Mutating a nanobody against a bacterial cupin protein

The nanobody covers a mixed surface on its target, a bacterial cupin type-2 domain-containing protein: a loop bearing two phenylalanines, the strand that follows it, a glycine-rich loop and the chain's tail. Hydrophobic patches lie among acidic side chains and exposed backbone.

Target sequence: MDVVDVFEHRGEFFTVLQETTRSQTAVMTIAPGADAGPEERHEADQIIYVVEGEAAVRVGEKEHRARAGSLVTIAAGTRHHVRNTGRTPLFFVTVYAPPEY

Starting nanobody: QVQLVESGGGLVQPGGSLRLSCVASGFTISEYTIVILGWFRQAPGKEREGLSLIIIGRRESTSYSDSVKGRFTISRDNAKNTVYLQMNSLKPEDTAVYYCVAGLSERGSSSRYWGQGTQVTVSS

Here is the predicted structure of the unmutated complex.
Amino acid sequence: MDVVDVFEHRGEFFTVLQETTRSQTAVMTIAPGADAGPEERHEADQIIYVVEGEAAVRVGEKEHRARAGSLVTIAAGTRHHVRNTGRTPLFFVTVYAPPEY
Amino acid sequence: QVQLVESGGGLVQPGGSLRLSCVASGFTISEYTIVILGWFRQAPGKEREGLSLIIIGRRESTSYSDSVKGRFTISRDNAKNTVYLQMNSLKPEDTAVYYCVAGLSERGSSSRYWGQGTQVTVSS
Repeated sequence: MDVVDVFEHRGEFFTVLQETTRSQTAVMTIAPGADAGPEERHEADQIIYVVEGEAAVRVGEKEHRARAGSLVTIAAGTRHHVRNTGRTPLFFVTVYAPPEY
Repeated sequence: QVQLVESGGGLVQPGGSLRLSCVASGFTISEYTIVILGWFRQAPGKEREGLSLIIIGRRESTSYSDSVKGRFTISRDNAKNTVYLQMNSLKPEDTAVYYCVAGLSERGSSSRYWGQGTQVTVSS
């Protein structure tokens, strides 16, 4: 599917939306007071775009605050962790290059 | 309907061990393009923390939070539709409610399910 409406997927845990041989898009919603799961590292580069809410995103040793409109780049092999620091759901789009999942 | 039922929680002394089980029903892993199974915990006054996940997609991978790596081991038994968390070398800071989670994804949609939680208390 060439075009998807990410707002039809608000509230979903982790959903892959689109994929080519070179990239993969997904969305995720994280409840207030929760994180996206344990710290990870991926073989792909990952880009996170925060659509709604507020996050703390650790990239390597540095923690960054990200709110709606923030783009976060996580280079391949870098440990990272995402948690919801707001009082409303954290909804973000993520891109993996190349596909991870 | 998808159901997750945790068991194995309780009171244990520091340095002890517990094995949590999460029996899942109402789905078949092969029906989904991505299946996420695992464990989160939440202590009073703390944020909910992801501990360990098994992600089954184009390949299977396992991840651990640094706080539990080397002490906790996640595993699964497909024949019993059960996910386990073996918790060794338990510390008072491991005291929390432990939740089983399942994320079931098909292309273009997903659903998330939580168990009711099981209390683990590490105290002398």

Numbering is sequential along each chain, with no antibody scheme. All structures and binding outcomes here are computed predictions, not measurements.

Initially, the binder's CDR1 and CDR3 loops meet the target around Phe13 to Val16, CDR2 reaches target Glu19 and Tyr101, and the framework lies along target Gly33 to Glu39. This nanobody is the first running best, and every mutation is in the binder.

The first design changes arginine 58 to asparagine, arginine 59 to histidine and serine 110 to tyrosine. In CDR2, Arg58 forms a salt bridge with target Glu19 and holds Tyr101, while Arg59 pairs with target Glu100. In CDR3, Ser110 hydrogen-bonds with target Glu12, Phe14 and Thr15. The predicted binding verdict is strongly unfavorable. No reliable pose emerges, though lost charge pairs and crowding at position 110 are both plausible causes.

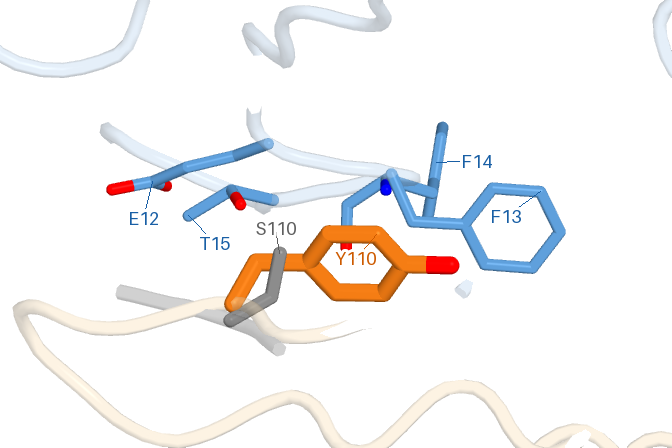
Serine 110 (gray, old) to tyrosine (orange, new), overlaid on the earlier pose beside target Glu12 to Thr15 (blue). Only one of the repeated predictions is pictured each time, with dashes for its possible hydrogen bonds; a bond that most other predictions lack is treated as absent in the text.

The next design changes arginine 58 to phenylalanine, valine 101 to alanine and serine 110 to methionine. Arg58 and Ser110 make the bonds just described, and CDR3's Val101 grazes target Phe13. Against the running best, the computed outcome is a large loss. The binder's placement is uncertain, and blame cannot be divided, but two polar anchors have become hydrophobic.

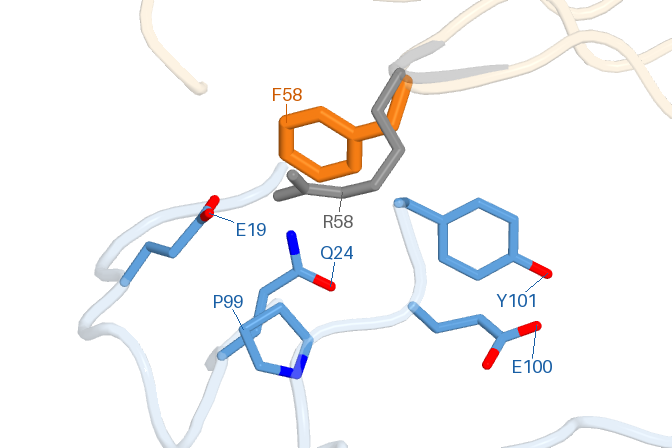
Arginine 58 to phenylalanine, overlaid on the earlier pose near target Glu19 and Tyr101.

Another design combines isoleucine 36 to leucine, arginine 107 to lysine and glycine 108 to glutamate. CDR1's Ile36 rests against target Phe13 and Phe14. In CDR3, Arg107 brushes target Val16, and Gly108 bonds through its backbone to target His9 and Val16. The combination seems unfavorable to predicted binding. Without a dependable pose, one can only suspect that glutamate suits this acidic neighborhood poorly.

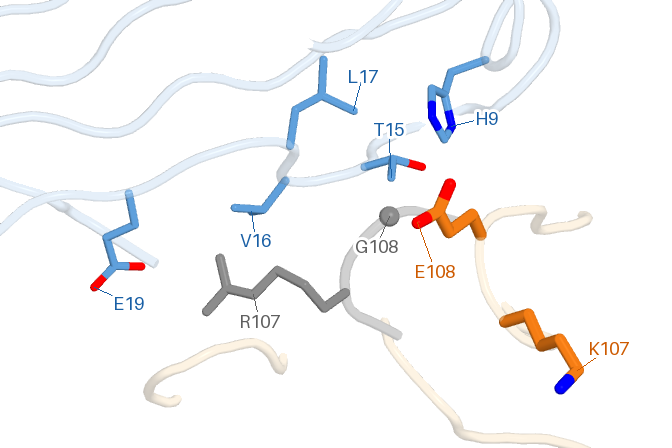
Glycine 108 to glutamate and arginine 107 to lysine, with target His9, Val16 and Glu19.

Arginine 107 to methionine, alone, replaces the side chain that skims target Val16. The modelled consequence is roughly preserved binding, and the running best stands. Methionine settles against target Val16 and Leu17, but binder Ile34 loses its packing and Ser110 its bond to target Glu12, perhaps cancelling the benefit.

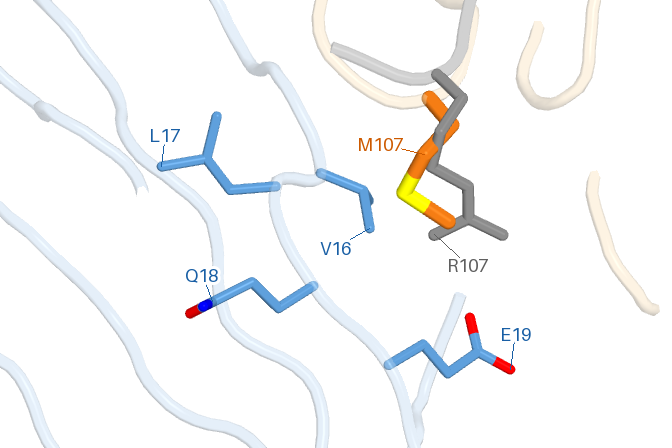
Arginine 107 to methionine, with target Val16 to Glu19.

Serine 109 to isoleucine alters a CDR3 residue in faint contact with target Glu12 and Thr15. Here the computed verdict is strongly unfavorable. The complex cannot be placed with confidence; a branched hydrophobic group may be a poor match for these polar neighbors.

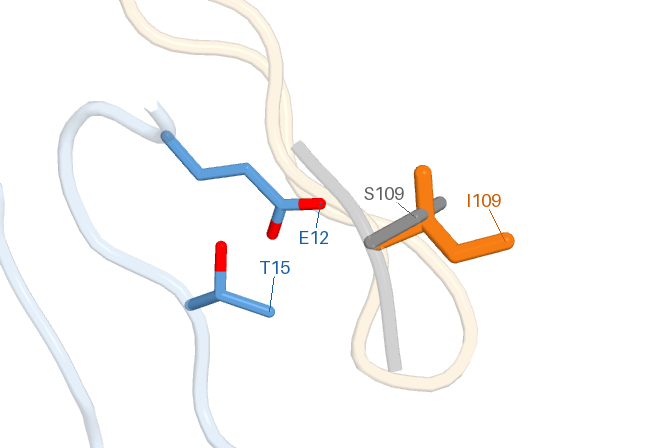
Serine 109 to isoleucine, overlaid on the earlier pose near target Glu12 and Thr15.

Serine 110 to lysine changes only the residue that nestles against target Thr15 and bonds to the adjoining loop. The predicted outcome, relative to the running best, is a loss. No trustworthy pose results, but a long side chain probably cannot reproduce serine's close hydrogen bonds.

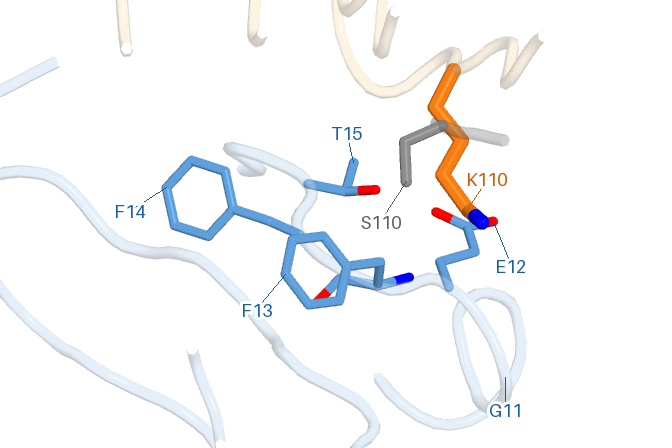
Serine 110 to lysine, with target Gly11 to Thr15.

Glycine 103 to aspartate adds a side chain where CDR3 just reaches target Phe13. In the running best, it appears unfavorable to modelled binding. The pose is unsettled. There may be little room here, or the loop may need glycine's flexibility.

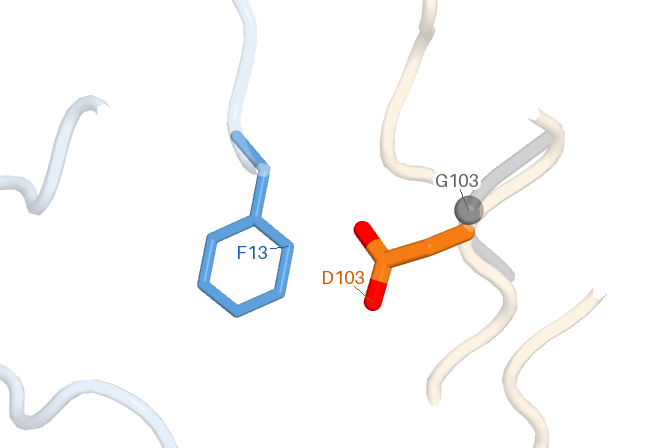
Glycine 103 to aspartate, with target Phe13.

Arginine 107 to phenylalanine revisits the light contact with target Val16. The expected consequence is essentially unchanged binding, so it is not kept. The ring lies against target Val16, Leu17 and Glu19. As with methionine, added contact does not translate into predicted improvement.

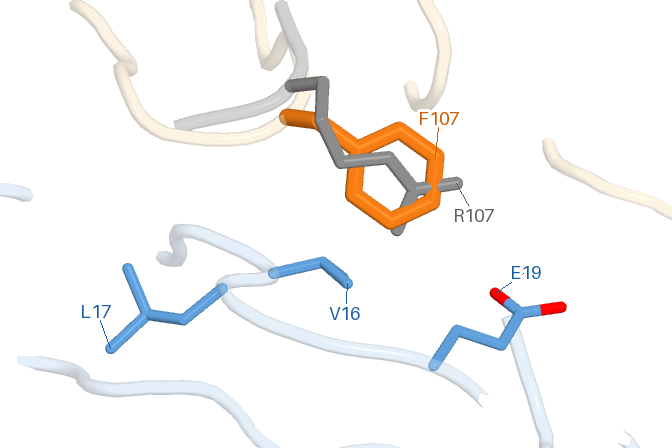
Arginine 107 to phenylalanine, with target Val16, Leu17 and Glu19.

Glycine 103 to leucine, glycine 108 to threonine and serine 109 to glutamine come together in CDR3. Gly108 supplies backbone bonds to target His9 and Val16, while the other two lightly meet target Phe13, Glu12 and Thr15. For this trio, the predicted verdict is strongly unfavorable. There is no firm pose to inspect, although replacing two glycines could distort the loop.

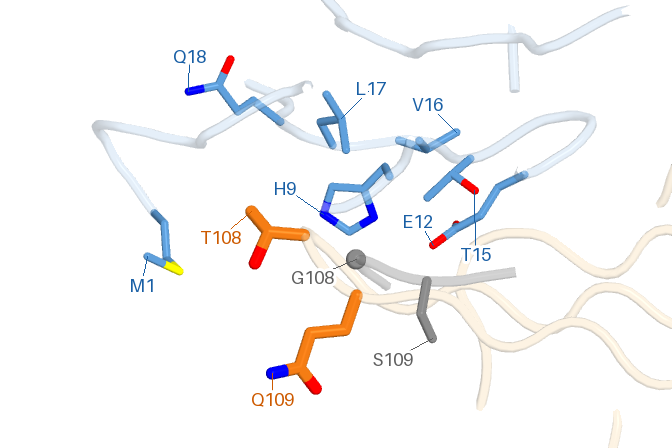
Glycine 108 to threonine and serine 109 to glutamine, with target His9, Glu12, Thr15 and Val16.

Glycine 103 to phenylalanine puts a ring at the position bordering target Phe13. The computed outcome is a loss against the running best, with no convincing pose. Since acidic and aromatic replacements both fare poorly, size or backbone shape likely matters more than polarity.

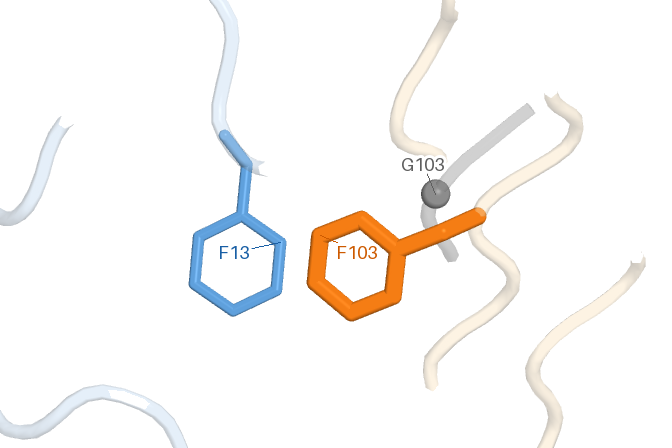
Glycine 103 to phenylalanine, with target Phe13.

Serine 109 to lysine lengthens the residue that grazes target Glu12 and Thr15. It seems strongly favorable to predicted binding, and this design becomes the running best. Lysine still only grazes those residues, and binder Ile34 loses contact with target Phe14, so the contacts do not explain the gain. Attraction to target Glu12, which isoleucine cannot offer, is a reasonable guess.

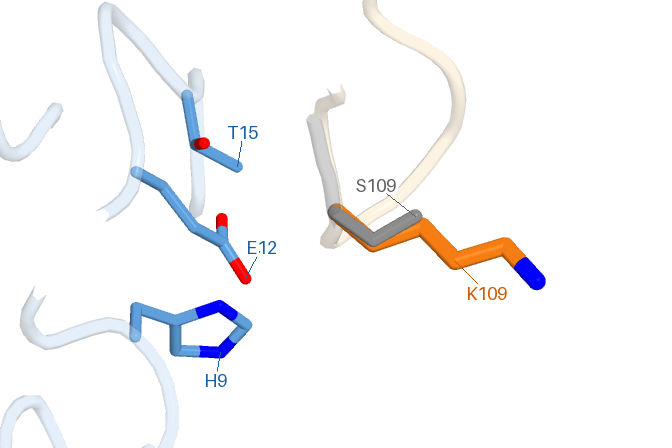
Serine 109 to lysine, with target His9, Glu12 and Thr15.

With Lys109 carried forward, serine 110 to arginine replaces a residue still bonded to target Glu12 and Thr15. The modelled consequence is greatly weakened binding. The placement is unreliable, but the result again suggests that this site admits only a small side chain.

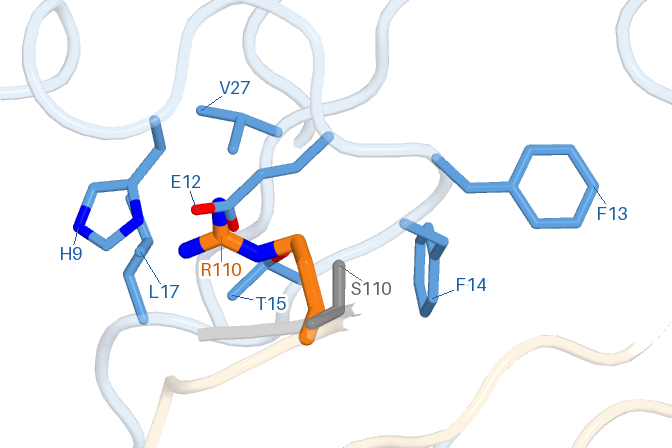
Serine 110 to arginine, overlaid on the earlier pose near target Glu12 to Thr15.

The next design changes threonine 33 to serine in CDR1, with serine 105 to glutamine and glutamate 106 to leucine in CDR3. Only Ser105 has a steady contact, a hydrogen bond to the backbone of target Phe14. The computed verdict is strongly favorable, and all three enter the running best. Gln105 lies against target Thr15 and Val16 and bonds to the latter's backbone, while the other two make no lasting contact. Binder Lys109 now shows a salt bridge with target Glu12. Glutamine's reach may help, but its contribution is not isolated.

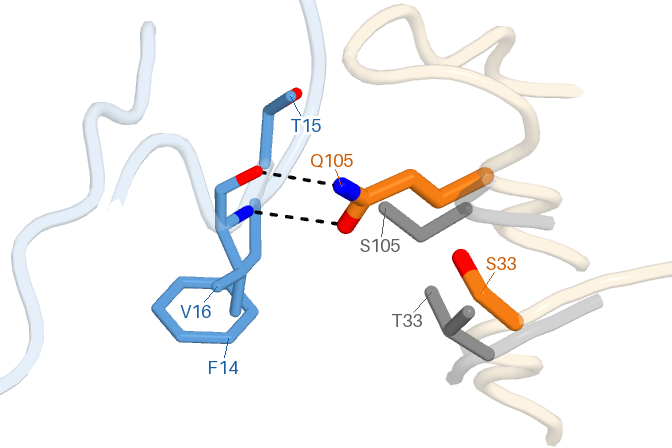
Serine 105 to glutamine and threonine 33 to serine, with target Phe14 to Val16.

Isoleucine 34 to threonine, leucine 53 to isoleucine and glycine 108 to arginine span all three CDRs. Ile34 touches target Val16, Leu53 touches target Pro38, and Gly108 bonds to target His9. The predicted outcome is a wash, and none is kept. Arg108 retains that bond, pairs with target Asp2 and contacts Val4 and Leu17, so glycine is not essential here. Ile53 still meets target Pro38. Possibly offsetting the additions, Thr34 hardly reaches target Val16, and binder Arg58 loses its hydrogen bond to target Tyr101.

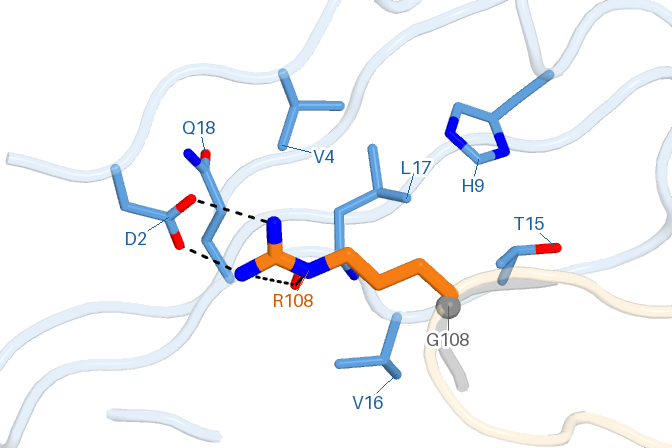
Glycine 108 to arginine, with target Asp2, Val4, His9 and Leu17.

Isoleucine 34 to threonine returns alongside arginine 58 to lysine and serine 110 to arginine. The originals respectively engage target Val16, Glu19 with Tyr101, and the stretch from Glu12 to Thr15. This set appears strongly unfavorable to computed binding. No clear pose forms. Arg110 is the leading suspect, given its earlier showing alone.

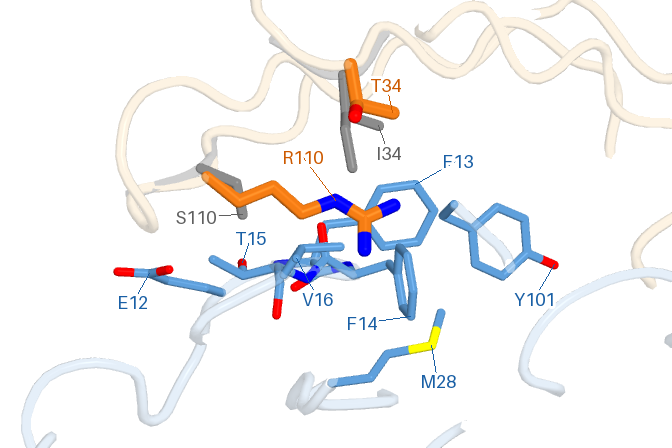
Serine 110 to arginine and isoleucine 34 to threonine, overlaid on the earlier pose near target Glu12 to Val16.

Arginine 59 to lysine alters a CDR2 residue that now bonds to the backbone of target Glu100. The expected consequence is preserved binding, leaving the running best in place. Lysine merely brushes target Glu43 and Glu100, suggesting that the bond is dispensable, at least while the positive charge remains.

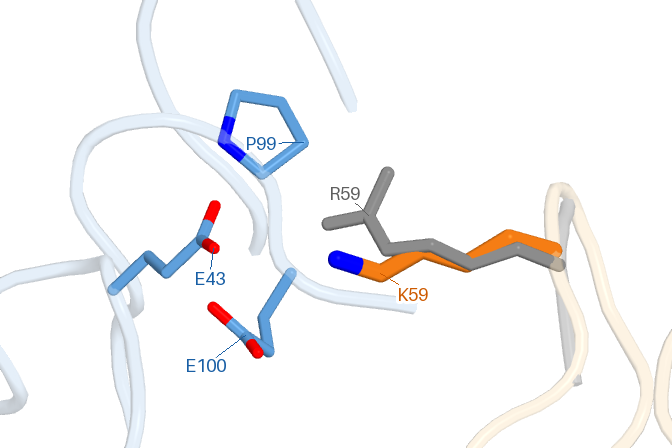
Arginine 59 to lysine, with target Glu43, Pro99 and Glu100.

Another design changes glutamine 105 to serine, lysine 109 to serine and arginine 112 to tyrosine, all in CDR3. Gln105 holds target Thr15 and Val16, Lys109 engages target His9 and Glu12, and Arg112 leans on target Phe13 while bonding to Thr29's backbone. The predicted verdict is unfavorable. Tyr112 contacts both target phenylalanines, and binder Arg107 gains a salt bridge to target Glu19, but the serines make little contact, and binder Ile36 and Val101 lose their packing on target Phe13. Undoing two retained mutations may explain the loss, leaving tyrosine's own effect unknown.

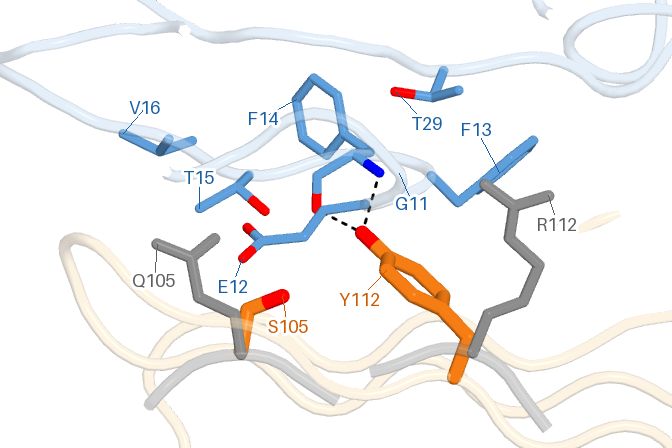
Arginine 112 to tyrosine and glutamine 105 to serine, with target Phe13, Phe14, Val16 and Thr29.

The overall best carries threonine 33 to serine, serine 105 to glutamine, glutamate 106 to leucine and serine 109 to lysine. It has a confidently modelled interface and is predicted to bind far better than the start.

Final nanobody: QVQLVESGGGLVQPGGSLRLSCVASGFTISEYSIVILGWFRQAPGKEREGLSLIIIGRRESTSYSDSVKGRFTISRDNAKNTVYLQMNSLKPEDTAVYYCVAGLQLRGKSSRYWGQGTQVTVSS

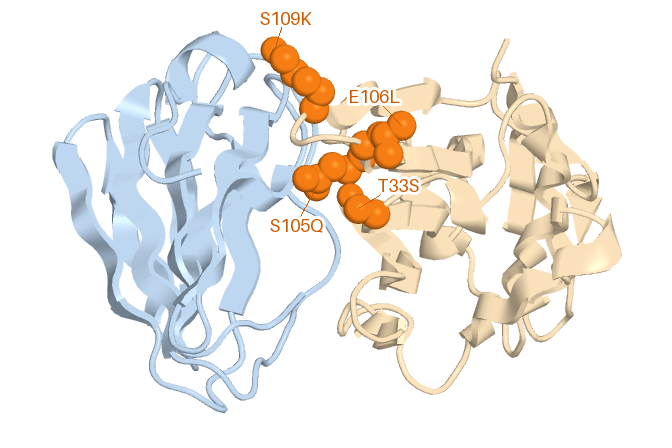
The final complex, with the target pale blue, the binder pale orange and the mutated side chains as orange spheres.

The predictions favor a CDR3 that follows target Glu12 to Val16 closely. That means a small hydrogen-bonding serine at binder position 110, glycine at 103 and positively charged lysine at 109. Glutamine at 105 reaches the target strand and is favored in company with Ser33 and Leu106.

Around this core, the modelled interface keeps hydrophobic Ile36 on the target's phenylalanines, Arg112 on target Phe13 and Arg58 between target Glu19 and Tyr101. Framework Glu47 and Asp66 pair with target Arg83 and Arg79, and binder Arg48 bonds along the target's backbone. None of these is tested alone.

Binder positions 59 and 107 tolerate the single replacements tried, without predicted gain. The predictions argue against bulk at 110, side chains at 103 and a branched hydrophobic residue at 109, and they show that extra contacts alone need not make a better design.